Side-chain replacements in a minibinder against cytochrome c

The target was cytochrome c from Pseudomonadota.

Target sequence: MLKSSLTLIGAAVLAAATLSPAHAAVDADAAKALFKDNECSKCHDVKLAKKGPALKKVAAKYKGKPDAQAKVIEQFNKGGKVKTSDGKEVDHKLLDNKDPAVQKNLADWILSAK

Starting binder sequence: QSAFERAMDETNGLYEGEKPRGLSFAERIRALQRLLERVKRAPELTPEERAVVEENIAAAIELLREDERAAQ

Every structure and effect described here was computed by a prediction model rather than measured.

Given E49Q, the model expected better binding than for the starting design. Binder Glu49, on helix 3, had rested against target Asp86, putting like charges close together. Glutamine has nearly the same shape without the charge, and it only grazed Asp86, so the benefit probably came from relieving repulsion. Binder Asn56 also picked up contact with target Leu48. This variant became the current lead.

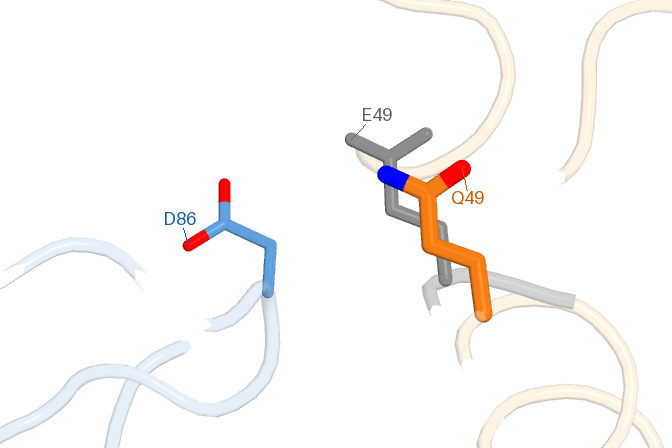
E49Q beside target Asp86, with the old side chain in gray, the new one in orange and target residues in blue. These views use one predicted model apiece and draw its polar contacts as dashes; the text goes by what most predictions agree on, which may be fewer bonds.

Binding with E55W/N56H/A59D was predicted to worsen. On binder helix 3, Glu55 had brushed target Lys57, whereas Trp55 found no steady partner. His56 kept the asparagine's hydrogen bond to the backbone of target Ala49 and its contact with Leu48, but no longer packed against Ala49. Asp59 brought a charge against the nonpolar Leu48, which alanine had scarcely reached. Binder Asp67 gained a salt bridge to target Lys47, but binder Phe4 lost target Ser85, and binder Met8 lost target Ala49 and Lys50. No single replacement could be blamed, and the current lead stayed.

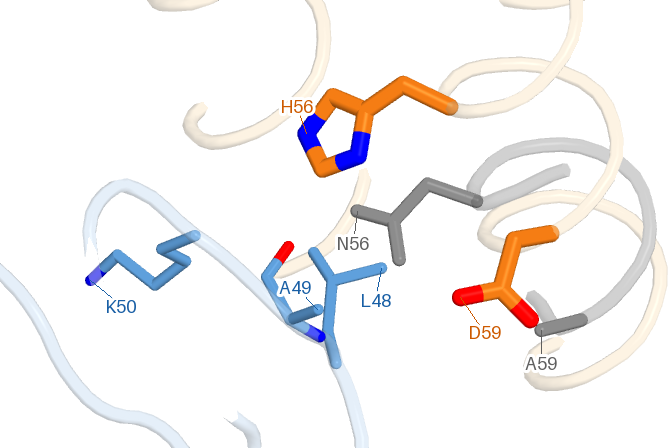
N56H and A59D with target Leu48, Ala49 and Lys50.

The complex with the binder bearing F4K/M8Y/N56M was predicted to be far looser than with the current lead. The model could not place this variant reliably, leaving only the old contacts to go on. On binder helix 1, Phe4 had covered target Ser85 and Asp86, and Met8 had lain against target Ala49 and Lys50. Binder Asn56 had hydrogen-bonded to the Ala49 backbone, a role methionine is poorly equipped to fill. Any of these disturbances might have contributed, and all were discarded.

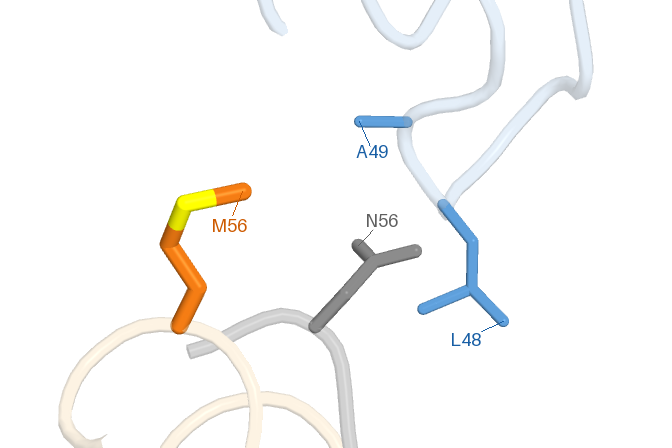
N56M with target Leu48 and Ala49, the variant laid onto the earlier design's pose.

For F4R, the model expected binding to fall sharply, and it gave no dependable bound arrangement. Arginine could in principle have paired with target Asp86, but it is flexible and costly to remove from water. The flat, nonpolar ring of binder Phe4, lying across target Ser85 and Asp86, apparently offered more than a complementary charge did. Phe4 was retained.

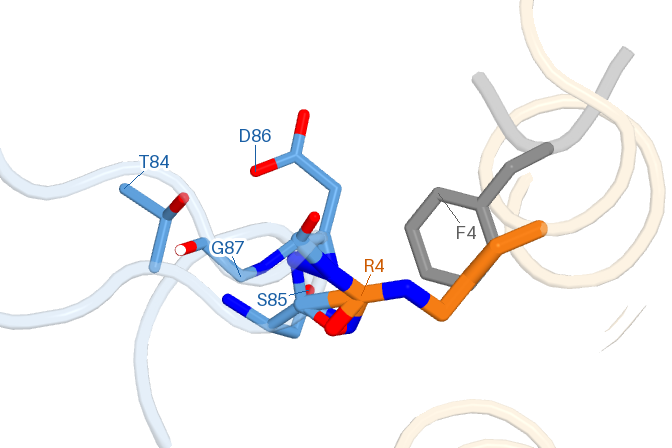
F4R with target Thr84, Ser85, Asp86 and Gly87.

With A60F applied, predicted binding was greatly reduced. Binder Ala60, on helix 3, had set its methyl group directly against target Leu48, and the variant had no trustworthy placement. When a side chain that short already reaches the target, there may be little spare room, so the phenyl ring probably held the helix away from the surface. The current lead kept its alanine.

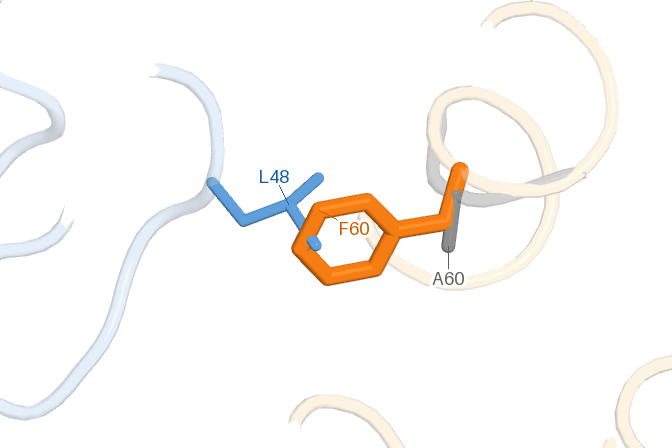
A60F with target Leu48, the variant laid onto the earlier design's pose.

The modelled interaction of the L63W variant lost strength against the current lead. Binder Leu63, further along helix 3, had touched target Lys47 and Leu48. Tryptophan kept Lys47 but exchanged Leu48 for target Lys56. Aromatic rings can lie favorably along lysine side chains, yet here that seemed a poor trade for a snug leucine-to-leucine contact. The replacement was dropped.

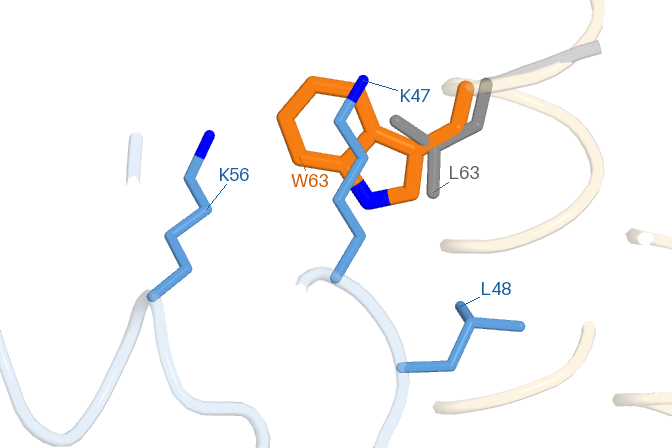
L63W with target Lys47, Leu48 and Lys56.

Given F4Y/Y15D/N56M, the model expected much diminished binding and could not settle on a position for the binder. The variant added a hydroxyl to the ring that had faced target Ser85 and Asp86, put a short acid where binder Tyr15 had leaned on target Leu48, and removed the amide that had bonded to the target Ala49 backbone. Trading aromatic cover for a charge beside a leucine was plausibly costly, but its share could not be separated. The current lead was unchanged.

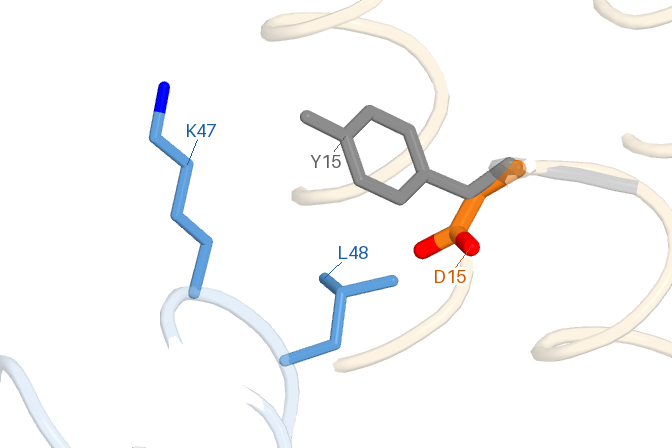
Y15D with target Lys47 and Leu48, the variant laid onto the earlier design's pose.

Computed binding with M8D worsened greatly, and no reliable complex emerged. Binder Met8 had offered a long, pliable, nonpolar side chain to target Ala49 and Lys50. Aspartate is shorter and strongly hydrated, so it likely gave up that packing without getting enough back from the nearby lysines. Met8 stayed in place.

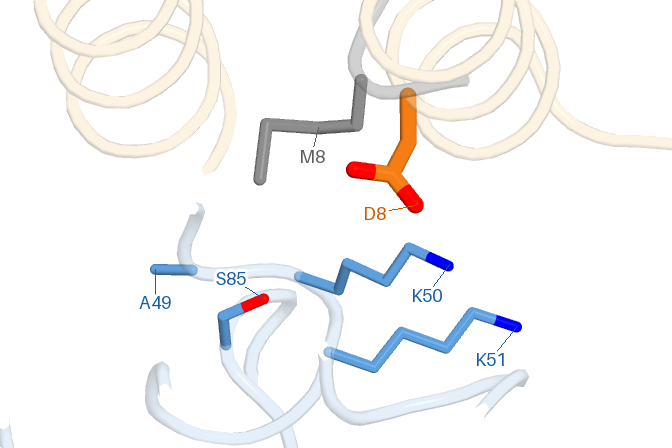
M8D with target Ala49, Lys50, Lys51 and Ser85.

The complex formed with Y15F was predicted to be looser than with the current lead. Binder Tyr15, on helix 1, had contacted target Leu48, and phenylalanine contacted both Leu48 and target Lys47. Meanwhile, binder Asn56 lost its packing on Leu48. Removing the hydroxyl may have changed how the helices sat around that leucine, but the hydroxyl had shown no hydrogen bond to the target, and the contacts did not clearly explain the result. Tyr15 was kept.

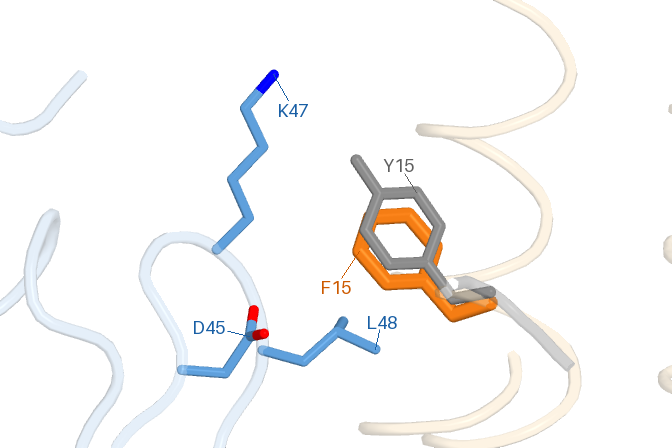
Y15F with target Asp45, Lys47 and Leu48.

For A60L, the model expected binding to fall steeply. The contact between binder Ala60 and target Leu48 gave way to a complex too uncertain to interpret. Leucine is usually a good chemical partner for another leucine, so size was the likelier problem, as with phenylalanine at this position. The variant was set aside.

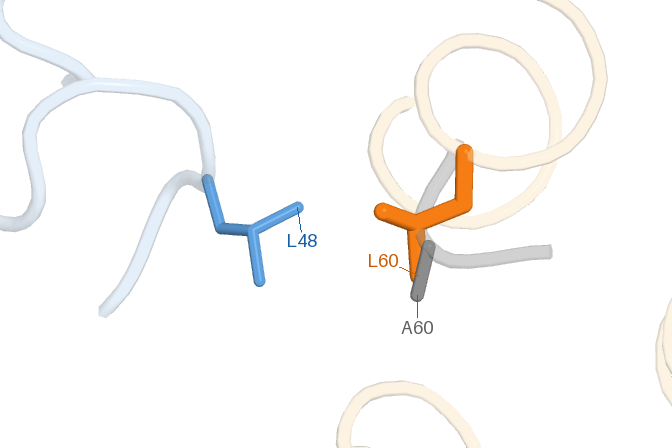
A60L with target Leu48.

With E16Y applied, predicted binding was greatly enhanced. Binder Glu16, on helix 1, had held its negative charge near target Asp45. Tyrosine packed against that aspartate and hydrogen-bonded to it, presumably turning a repulsion into an attraction. Binder Tyr15 also gained contact with target Lys47. Binder Asn12 lost its hydrogen bond to the target Ala49 backbone and its contact with Lys50, apparently an affordable cost. The current lead now carried E16Y/E49Q.

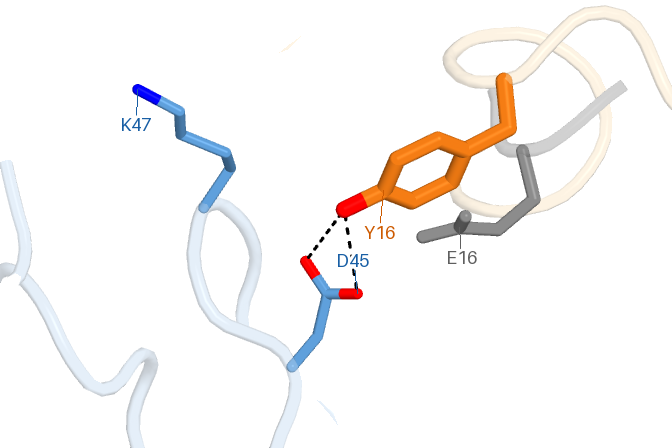
E16Y with target Asp45 and Lys47.

The modelled interaction of the A60S variant lost a great deal of strength against the current lead. Serine still touched target Leu48, as alanine had, and binder Asn12 even gained packing on Leu48 and recovered its hydrogen bond to the target Ala49 backbone. The contacts alone therefore did not account for the drop. One possibility was the cost of burying a polar hydroxyl against a leucine side chain that could offer it no hydrogen bond. Ala60 remained.

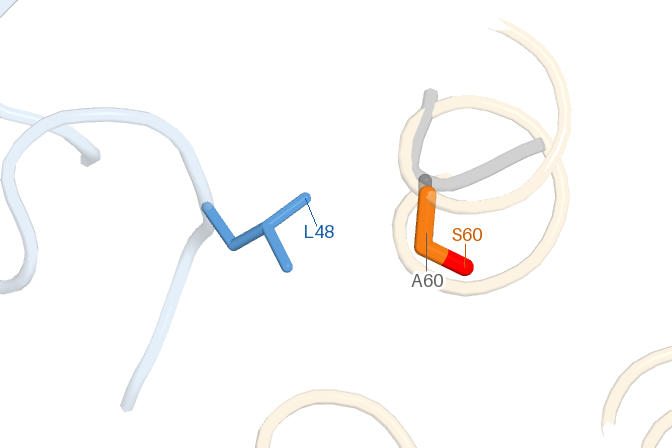
A60S with target Leu48.

Given F4Y, the model expected diminished binding. Tyrosine kept the phenylalanine's contacts with target Ser85 and Asp86 and added a hydrogen bond to Ser85, so nothing in the contacts pointed to a loss. An interface hydrogen bond has to repay the bonds to water that its partners give up, and this one perhaps did not. The current lead kept Phe4.

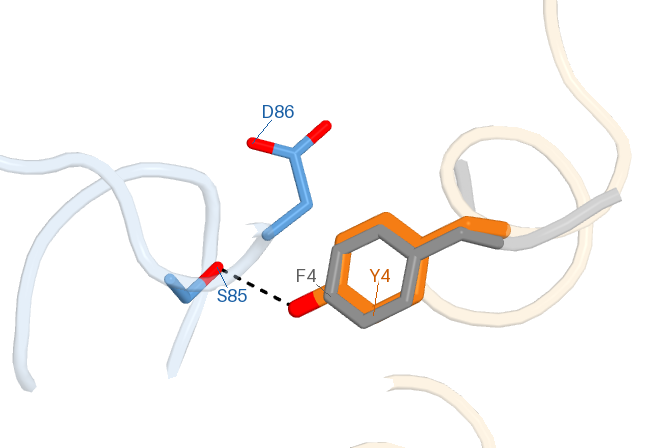
F4Y with target Ser85 and Asp86.

Binding with A60V was predicted to worsen. Although larger than alanine, valine only skimmed target Leu48. One helical turn away, binder Asn56 lost both its packing on target Ala49 and its hydrogen bond to that backbone. On helix 1, binder Asn12 and Tyr16 gained contact with Leu48, and Asn12 bonded to the Ala49 backbone. The branched side chain seemed to have nudged helix 3 outward, at a cost that helix 1 could not cover. It was not carried forward.

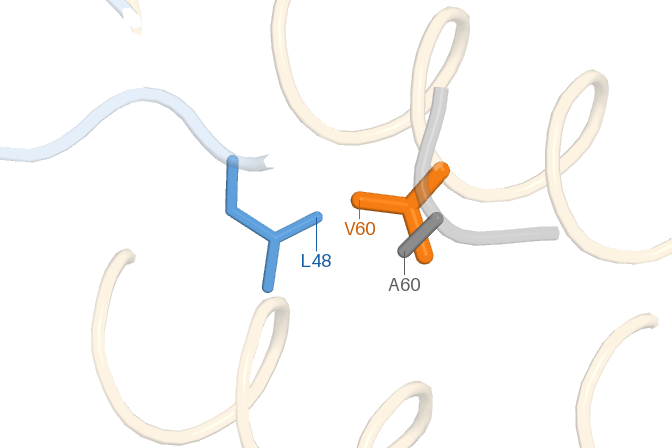
A60V with target Leu48.

The complex with the binder bearing Y16F was predicted to be far looser than with the current lead. Phenylalanine still touched target Asp45 and also reached Leu48 and Lys50, but the hydrogen bond to Asp45 was gone and the binder shifted. Binder Phe4 lost target Asp86, binder Met8 lost target Lys50, and binder Tyr15 lost target Lys47, while binder Asn12 regained Lys50 and its bond to the target Ala49 backbone. Since only a hydroxyl had been removed, its bond to Asp45 probably helped hold helix 1 in register. Tyr16 stayed.

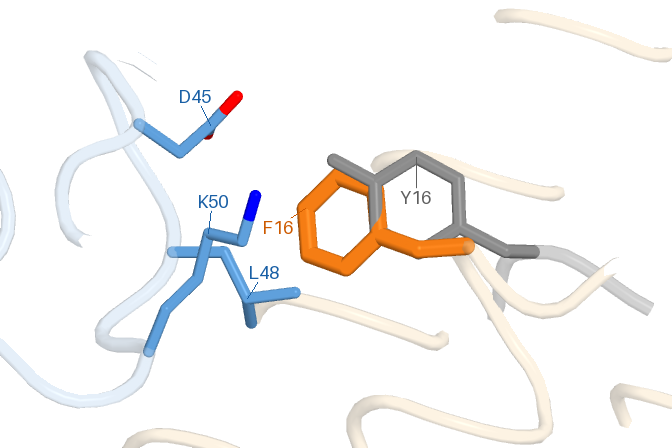
Y16F with target Asp45, Leu48 and Lys50, the old binder laid onto the new pose.

For E5Y/E48Q/A59D, the model expected binding to rise. In the current lead, binder Glu5 had only a glancing contact with target Lys51, whereas Tyr5 lay against target Lys51 and Asp86 and hydrogen-bonded to the aspartate. Binder Ala59 had hardly reached target Leu48, whereas Asp59 formed a salt bridge with target Lys57. Binder position 48 had no steady target contact before or after, and binder Asn12 gained target Leu48 and the Ala49 backbone bond.

Tyr5 and Asp59 were both plausible contributors, though this variant could not apportion the gain. A59D had also appeared in E55W/N56H/A59D, where it sat against Leu48, so its partner seemed to depend on the surrounding sequence. All three replacements joined the current lead.

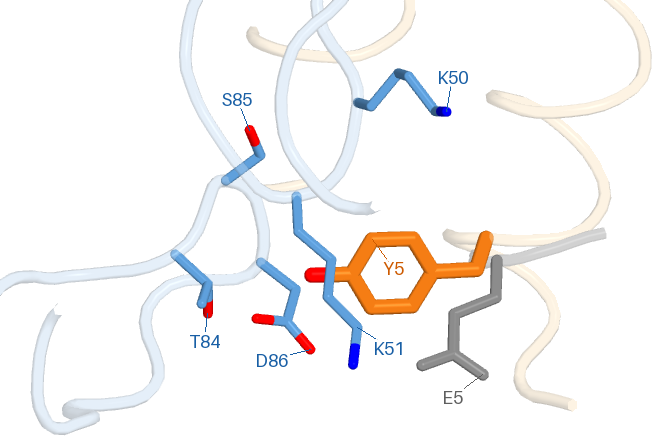
E5Y with target Lys50, Lys51, Thr84, Ser85 and Asp86.

With F4R/E55H/D59V applied, computed binding was severely reduced, and the binder's placement became unreliable. Binder Glu55 and Asp59 had each formed a salt bridge with target Lys57, and neither histidine nor valine supplies the required negative charge. The binder also gave up the Phe4 ring over target Ser85 and Asp86. Because F4R alone had already caused a large predicted loss, this result said little about the value of the acids. The current lead stood.

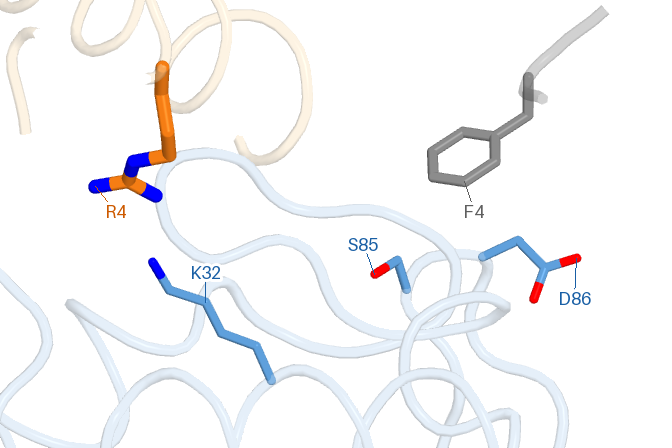
F4R with target Lys32, Ser85 and Asp86, the variant laid onto the earlier design's pose.

The modelled interaction of the Y5E/Y16R/E55Y variant was far weaker than that of the current lead. Binder Glu5 kept contact with target Lys51 and formed a salt bridge to it, but lost the tyrosine's hold on target Asp86. Binder Arg16 made a salt bridge to target Asp45 in place of ring packing and a hydrogen bond. Binder Tyr55 had no steady partner, and the salt bridges from positions 55 and 59 to target Lys57 disappeared, with Asp59 resting on target Leu48 instead.

Elsewhere, binder Asn12 reached target Lys50 and binder Gln49 hydrogen-bonded to target Asp86, but binder Phe4 and Met8 lost target Ser85 and Ala49, respectively. The new charge pairs apparently could not make up for the combined losses, and none of the replacements was kept.

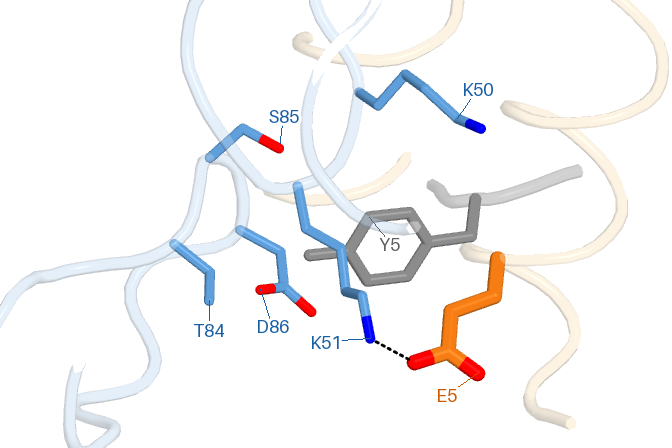
Y5E with target Lys50, Lys51, Thr84, Ser85 and Asp86.

Given Y5I, the model expected weaker binding. Isoleucine preserved the packing on target Lys51 but neither touched target Asp86 nor hydrogen-bonded to it. This single replacement suggested that binder Tyr5 contributed in its own right, probably by spanning Lys51 and Asp86 with a ring and a polar tip. The current lead kept the tyrosine.

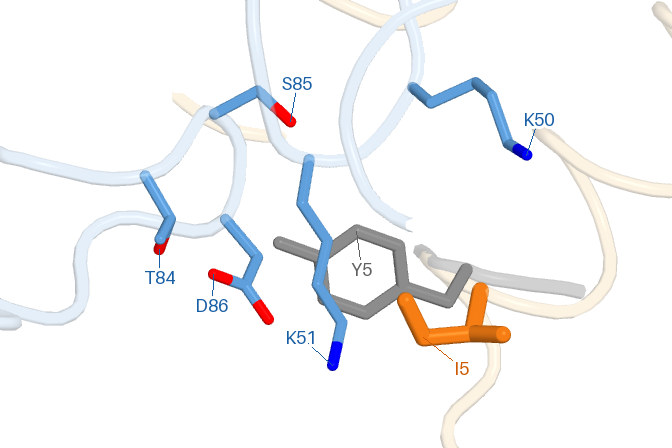
Y5I with target Lys50, Lys51, Thr84, Ser85 and Asp86.

The best design overall was E5Y/E16Y/E48Q/E49Q/A59D. It was predicted to bind far better than the starting design, with a confidently modelled interface.

Final binder sequence: QSAFYRAMDETNGLYYGEKPRGLSFAERIRALQRLLERVKRAPELTPQQRAVVEENIADAIELLREDERAAQ

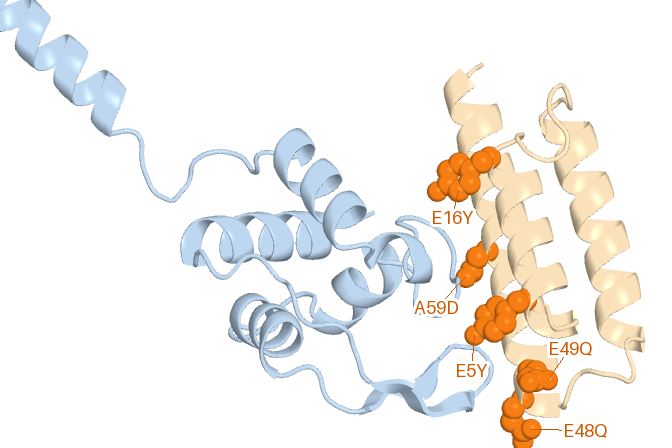
The whole final complex, with the target in pale blue, the binder in pale orange and the side chains that differ from the start as orange spheres.

Taken together, the predictions favored a binder that enclosed target Leu48 with closely fitted side chains: Tyr15 from helix 1, and Ala60 and Leu63 from helix 3. Position 60 appeared to need something both small and nonpolar, since serine, valine, leucine and phenylalanine all fared worse. Binder Asn12 and Asn56 supplied amides to the target Ala49 backbone, although neither was tested alone. Along helix 1, the model preferred the plain ring of Phe4 over target Ser85 and Asp86, and the nonpolar chain of Met8 against target Ala49 and Lys50.

Near the target's aspartates, the predictions favored neutral polar side chains on the binder: Tyr16 hydrogen-bonded to Asp45, Tyr5 hydrogen-bonded to Asp86, and Gln49 in place of a glutamate beside Asp86. Binder Glu55 and Asp59 suited target Lys57, though their separate worth remained uncertain. The things to avoid, by these predictions, were acids close to target Asp45 or Asp86, a charge at binder position 4 or 8, extra bulk at 60 or 63, a hydroxyl added at 4 or 60, and a hydroxyl removed from 15 or 16.